The starting design was a 93-residue minibinder that laid a face of β-strands against a YbjN domain-containing protein from Planctomycetota. All structures and binding outcomes here were computed rather than measured, and may be mistaken.

Target sequence: MTEEHERIQEWLLEKELKHEFDENREIFKLGFSGDHGDVRMAISVESDSVRIVTHPANKVPAAQRAAIAEAVARANYGMKVGCFELDLDDGELLFKVSHLTGGERVDDRVLEHLVFVGPAMCERYLPAFLSVIYGNEDVTLAVKAAEL

Starting binder sequence: RIVRLTAASSEELGVEVKMAYDIDQRRLYVFVREEGRLYAFQFKIDLDSVGAVFSKKSHGGLRVKATFKDPDKLSATVTLGDKVVARGTLELN

Predicted complex (target, then binder):
Amino acid sequence: MTEEHERIQEWLLEKELKHEFDENREIFKLGFSGDHGDVRMAISVESDSVRIVTHPANKVPAAQRAAIAEAVARANYGMKVGCFELDLDDGELLFKVSHLTGGERVDDRVLEHLVFVGPAMCERYLPAFLSVIYGNEDVTLAVKAAEL
Amino acid sequence: RIVRLTAASSEELGVEVKMAYDIDQRRLYVFVREEGRLYAFQFKIDLDSVGAVFSKKSHGGLRVKATFKDPDKLSATVTLGDKVVARGTLELN
Repeated sequence: MTEEHERIQEWLLEKELKHEFDENREIFKLGFSGDHGDVRMAISVESDSVRIVTHPANKVPAAQRAAIAEAVARANYGMKVGCFELDLDDGELLFKVSHLTGGERVDDRVLEHLVFVGPAMCERYLPAFLSVIYGNEDVTLAVKAAEL
Repeated sequence: RIVRLTAASSEELGVEVKMAYDIDQRRLYVFVREEGRLYAFQFKIDLDSVGAVFSKKSHGGLRVKATFKDPDKLSATVTLGDKVVARGTLELN
């Protein structure tokens, strides 16, 4: 565990965020509960960047991946920080944010935004994604409803 | 495998409900449209949990209860406050 890893762990403890550190991969693993489902998070700390990935629990079934690809494109358009990504080969859906530090410490206020944007965007858009997959909802209508 | 159904919904209360069960994930999805807003509820439901009741409540007071009463039947009830706004059943076989 590097010095920046120890600092981020202190920040997680101060925020009372439950986590574990995976020593083999050198990542922090967190979970968040929401109204529309639980999400998992991985925080990767590299020498010049911090990358945070948030995973909804659900993989997209193959038949719905094209529709969800469109939904992802619509949700991402205009997004200020981060984006959704869909793996078309296995259906993995995630939200990713990366912050280049240039070797500097990440400001605590910036770190807070980086940690919470993924869960917030998943909470906002999961009803749309799930309703397209399982509710046979029109993609455009579903995404517009999530953005209200 | 996904089994979809449209639950009976209350037009008087402006609520539309759709339900789907994913057999592989053992998950019930309940979608509620209320005044243009879209809610999604997920329940992990084990098929050997006969008699179990699952309940979730949204911030707006929507409550979804799902009951697994028979190994091949799943029933769900949607309430707003104390009023039932939708019911549905799903035969799993």

The binder's I2, A20, D22, Y29 and F31 gathered around Y134 on a target helix, while its Y29, F31, A40 and Q42 covered the neighbouring L130. On one flank, binder A40 and Q42 hydrogen-bonded to H36 in a target loop. On the other, binder K18 and R33 formed salt bridges with target E137.

The first design combined I2Y, R33H and L38A. In the binder, I2 had touched target Y134, R33 had paired with target E137, and L38 had rested on target P127. Predicted affinity went down sharply. No reliable binding pose emerged, so a lost salt bridge and disturbed hydrophobic packing were only possible explanations.

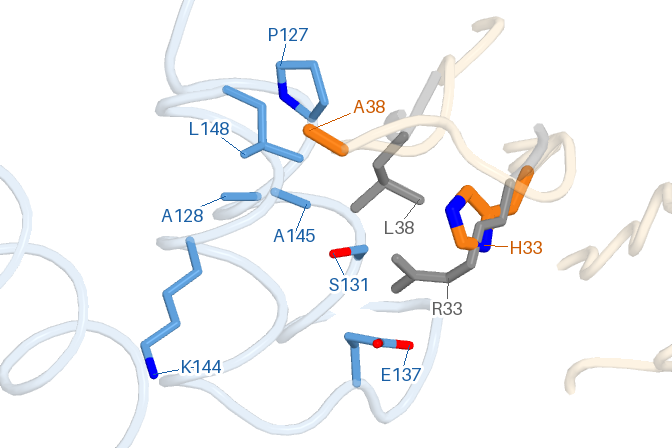
Binder substitutions L38A and R33H are laid onto the earlier pose near target P127, E137 and A145, with old side chains gray, new ones orange and target residues blue. Throughout, dashed lines are the polar contacts of just the one model drawn; only those that persist from model to model count as bonds in the text.

The next design paired Y29A with R37E. Binder Y29 had hydrogen-bonded to target N58 and packed against L130 and Y134, whereas binder R37 had only grazed target L148. Modelled binding was reduced. A29 kept only the Y134 contact, and E37 had no lasting partner. Alanine was probably too small for this hydrophobic site, although the charge reversal may also have mattered.

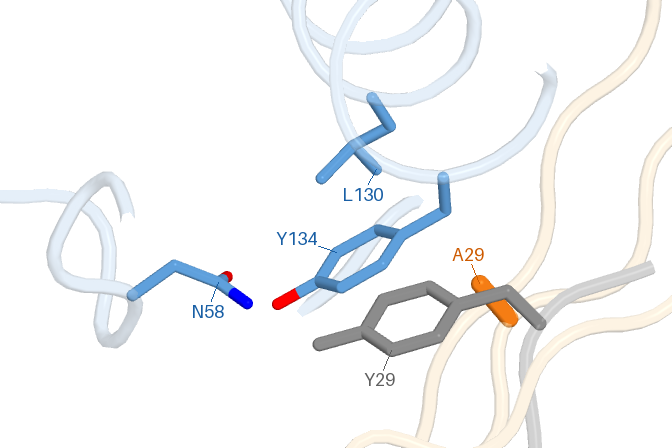
Binder substitution Y29A is shown beside target N58, L130 and Y134.

R27Q and L38W replaced an arginine that brushed target N58 and the leucine on target P127. When they were put into the binder, predicted affinity roughly held, and the starting design remained the running best. W38 packed against target E137 and hydrogen-bonded to it, while Q27 made no stable contact. Position 38 apparently had room to trade one partner for another.

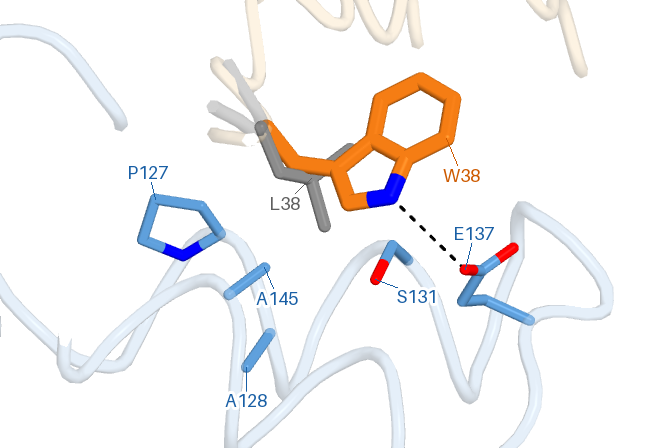
Binder substitution L38W is shown with target P127, S131, E137 and A145.

R26K and Y29I changed an arginine with no regular target partner and the tyrosine that met target N58, L130 and Y134. Computed affinity improved, and this design became the running best. I29 packed on target Y134, K26 stayed unengaged, and binder Q25 moved its hydrogen bond from target Y134 to the backbone of K59, though binder K18 lost its contacts. A compact, branched side chain may have fitted better than tyrosine while filling more space than alanine.

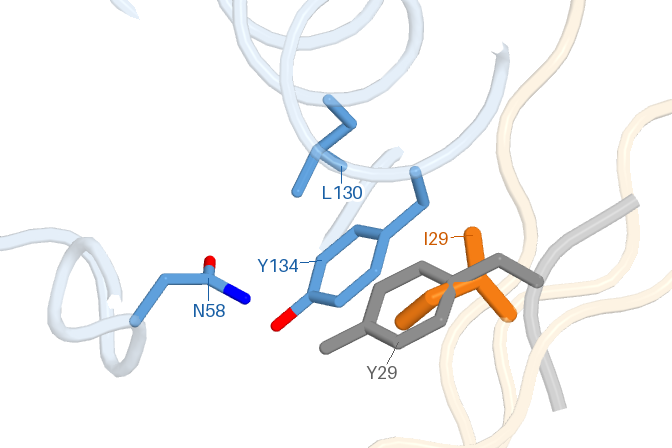
Binder substitution Y29I is shown beside target N58, L130 and Y134.

Q42W and H59R were made on that new background. Binder Q42 had hydrogen-bonded to target N58 and the H36 backbone and touched L130, while binder H59 had hydrogen-bonded to target D35. The variant was expected to bind far less tightly than the running best. It could not be placed with confidence. Tryptophan plausibly crowded the site and could not reproduce glutamine's hydrogen bonds, but its effect was not separated from that of H59R.

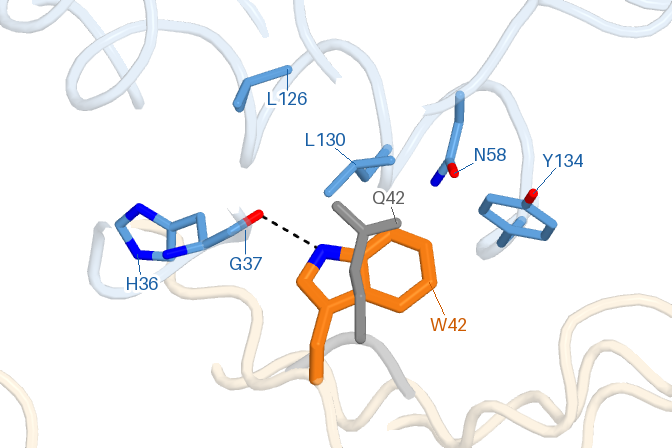
Binder substitution Q42W is shown with target H36, G37, N58 and L130.

Another design joined L38K, A40E and F41N along one strand. Binder L38 had touched target P127, and binder F41 had skimmed target D35. Between them, A40 had packed on target P127 and L130, with its backbone bonded to H36. Set against the running best, the variant was a much weaker predicted binder. Its pose was uncertain, perhaps because a charged glutamate is costly to bury against proline and leucine.

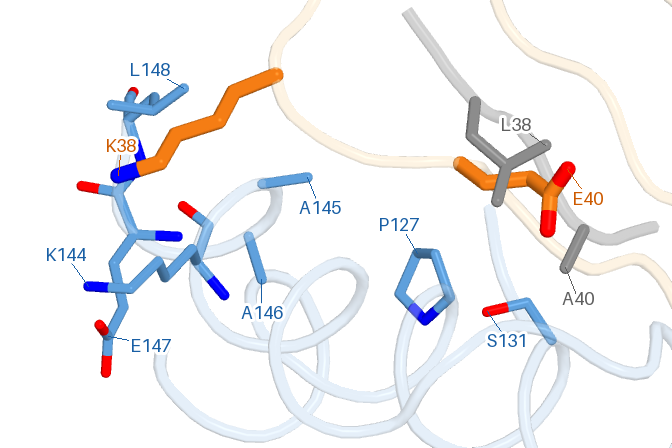
Binder substitutions A40E and L38K are laid onto the earlier pose near target P127, S131 and A145.

F31Y and A40R altered the phenylalanine lying across target L130, S131 and Y134, and the alanine against target P127 and L130. Predicted affinity went down steeply. No dependable complex was found. Both substitutions brought polar groups to a largely nonpolar surface, and arginine probably needed much more room than alanine had occupied.

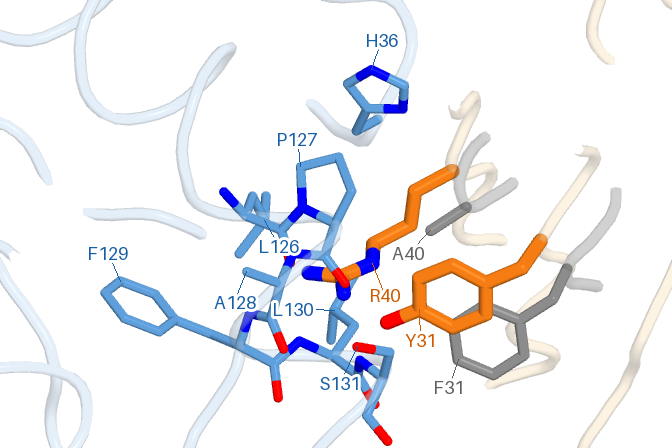
Binder substitutions A40R and F31Y are laid onto the earlier pose near target H36, P127, L130 and S131.

I2V, R27L and Q42E came next. Binder I2 had packed on target Y134, R27 had lightly touched target A57 and N58, and Q42 had linked target H36, N58 and L130. Modelled binding was greatly reduced. L27 now packed on target N58, but V2 no longer held Y134, and binder R4 lost its bonds to the target backbone at I133 and Y134. E42 kept the bond to target N58 but not that to the H36 backbone, consistent with glutamate lacking glutamine's hydrogen-bond donor. Either set of losses could have outweighed the new packing.

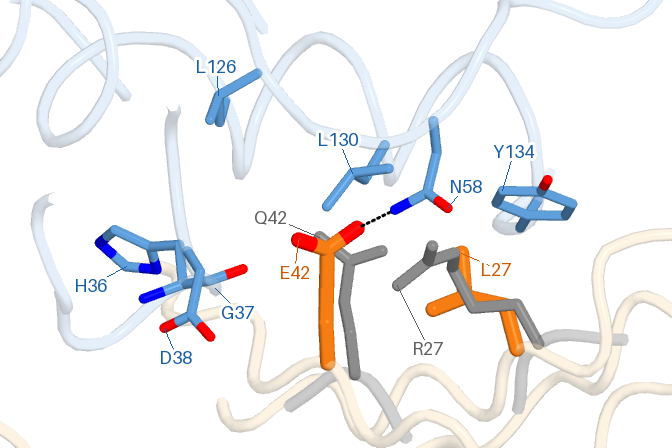
Binder substitutions Q42E and R27L are shown with target H36, G37, N58 and L130.

V3A, F31L and G81N included only one steady contact residue, binder F31, which lay on target L130, S131 and Y134. With these in the binder, predicted affinity rose, and all three were carried into the new running best. L31 kept the same partners, binder K18 regained its bond to the backbone of target G135, and binder L38 reached target A142. Leucine may have let the surfaces settle together while preserving hydrophobic cover, although the other substitutions could have contributed.

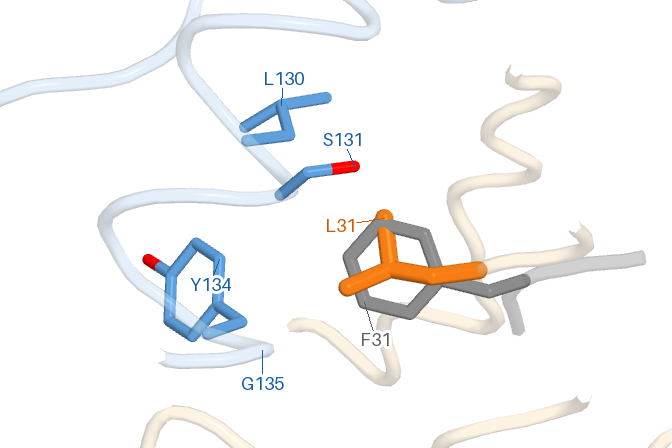
Binder substitution F31L is shown against target L130, S131, Y134 and G135.

I2R, L31F and A40K replaced the isoleucine on target Y134, the leucine spanning target L130, S131 and Y134, and the alanine on target P127 and L130. Computed affinity diminished greatly versus the running best. The binder had no well-defined pose. Since earlier designs had accommodated F31, the positive charges introduced at hydrophobic contacts were the likelier cause.

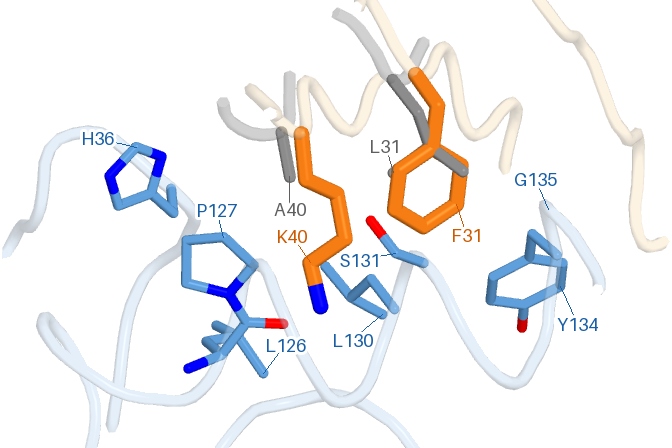
Binder substitutions A40K and L31F are laid onto the earlier pose near target P127, L130 and Y134.

I29K and L31K changed two binder residues that packed on target Y134, the second also meeting L130 and S131. This variant was expected to bind much less tightly than the running best. No trustworthy arrangement of the chains emerged. The lysines would presumably have had to shed water at the centre of the interface without a compensating acidic partner.

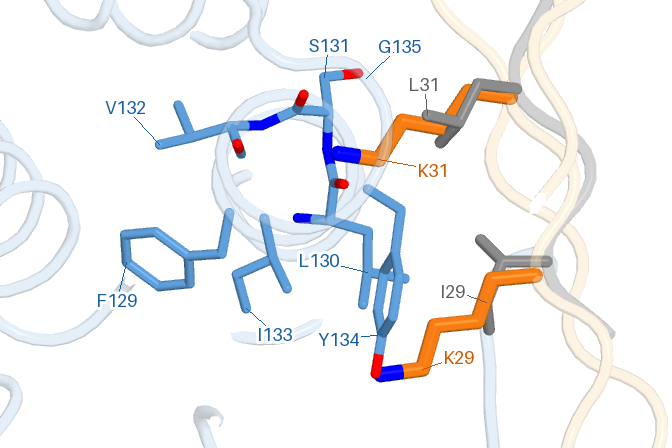
Binder substitutions L31K and I29K are laid onto the earlier pose beside target L130, S131 and Y134.

I2L, Q25N and L38F were tested together. Binder I2 had touched target Y134, Q25 had bonded to the backbone of target K59, and L38 had packed on target P127, A142 and A145. Beside the running best, the variant was a far weaker binder in the prediction. L2 lost steady contact, and the shorter N25 made only glancing ones. F38 met target S131, E137, A142 and A145, while binder A40 lost target P127. Because tryptophan had been tolerated at position 38, altered shape and reach at positions 2 and 25 were reasonable suspects.

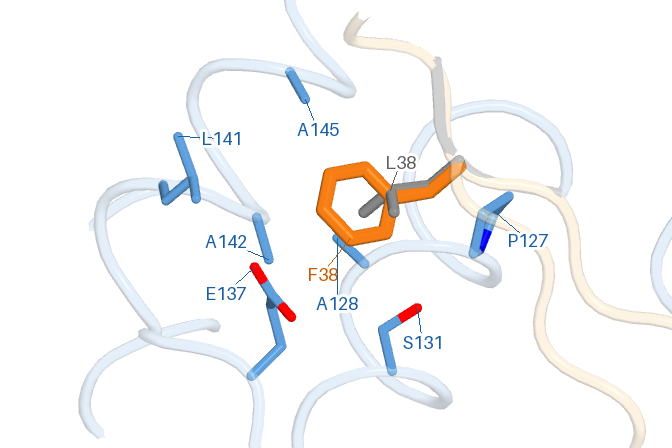
Binder substitution L38F is shown with target P127, S131, E137, A142 and A145.

T6P and A86N changed a loop residue and a strand residue, neither in sustained contact with the target. Predicted affinity went up, and both substitutions entered the running best. Neither new residue engaged the target. Binder R4 gained packing on target Y134 and binder L38 lost target P127, shifts that did not clearly explain the gain. Proline may have stiffened its loop.

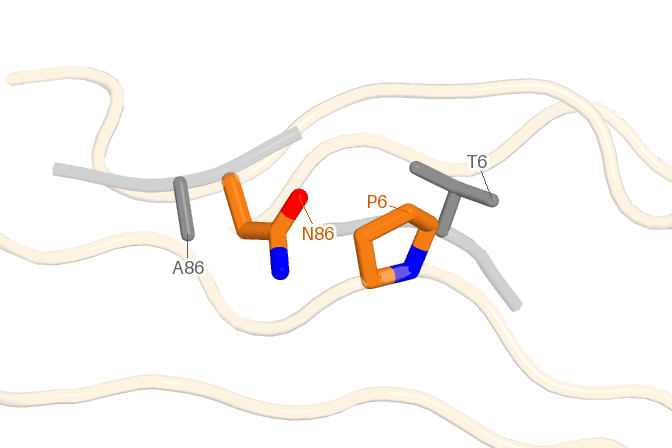
Binder substitutions T6P and A86N are shown with the old binder laid onto the new pose and no target residue near enough to draw.

I29F and A40L enlarged the isoleucine on target Y134 and the alanine on target P127 and L130. Modelled binding was sharply reduced. F29 touched both L130 and Y134 of the target, and L40 kept alanine's contacts, but binder L31 lost L130 and Y134, and binder R4 no longer packed on Y134. The added bulk may have propped the surfaces apart, suggesting that hydrophobic character was not enough without a suitable size.

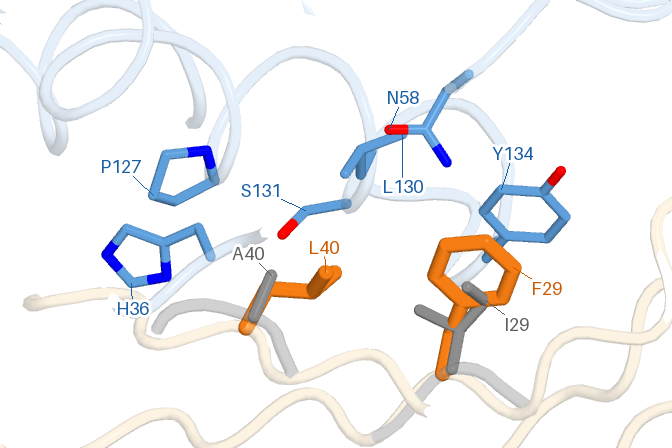
Binder substitutions A40L and I29F are shown with target H36, P127, L130 and Y134.

L31K and Q42R replaced the leucine on target L130, S131 and Y134 and the glutamine bonded to target H36 and N58. When they were put into the binder, predicted affinity fell heavily. The pose was unresolved, plausibly because both substitutions brought charge close to the nonpolar target L130.

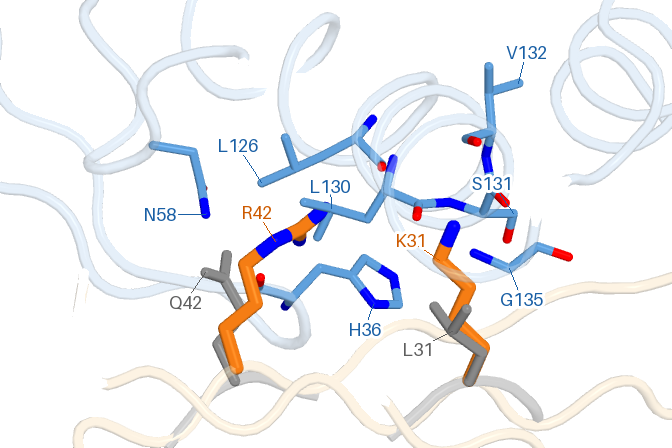
Binder substitutions Q42R and L31K are laid onto the earlier pose near target H36, N58, L130 and S131.

The best design overall carried V3A, T6P, R26K, Y29I, F31L, G81N and A86N. It had a confidently modelled interface and was predicted to bind far better than the starting design.

Final binder sequence: RIARLPAASSEELGVEVKMAYDIDQKRLIVLVREEGRLYAFQFKIDLDSVGAVFSKKSHGGLRVKATFKDPDKLSATVTLNDKVVNRGTLELN

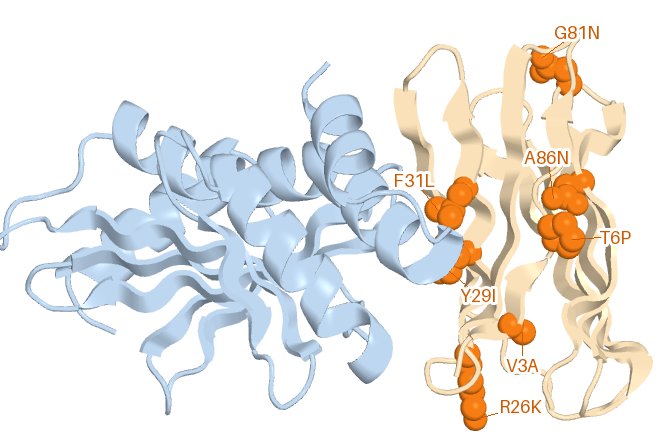
The final complex is shown with the target pale blue, the binder pale orange and side chains that differ from the start as orange spheres.

The predictions favoured a binder that covered target L130 and Y134 with closely fitting aliphatic side chains: isoleucine at binder positions 2 and 29, leucine at 31, and a small alanine at 40 beside target P127. Polar binder residues surrounded this patch. Q42 bonded to target H36 and N58, Q25 to the target backbone at K59, D22 to target Y134, and R4 to the target backbone at I133 and Y134, while K18 and R33 paired with target E137. Binder position 38 kept its leucine, though it had accepted tryptophan.

The predictions disfavoured designs with charge at binder positions 29, 31 or 40, alanine at 29, extra bulk at 40, or any tested replacement of I2 or Q42. Because every design changed several residues at once, these preferences remained inferences, best supported where the same pattern recurred.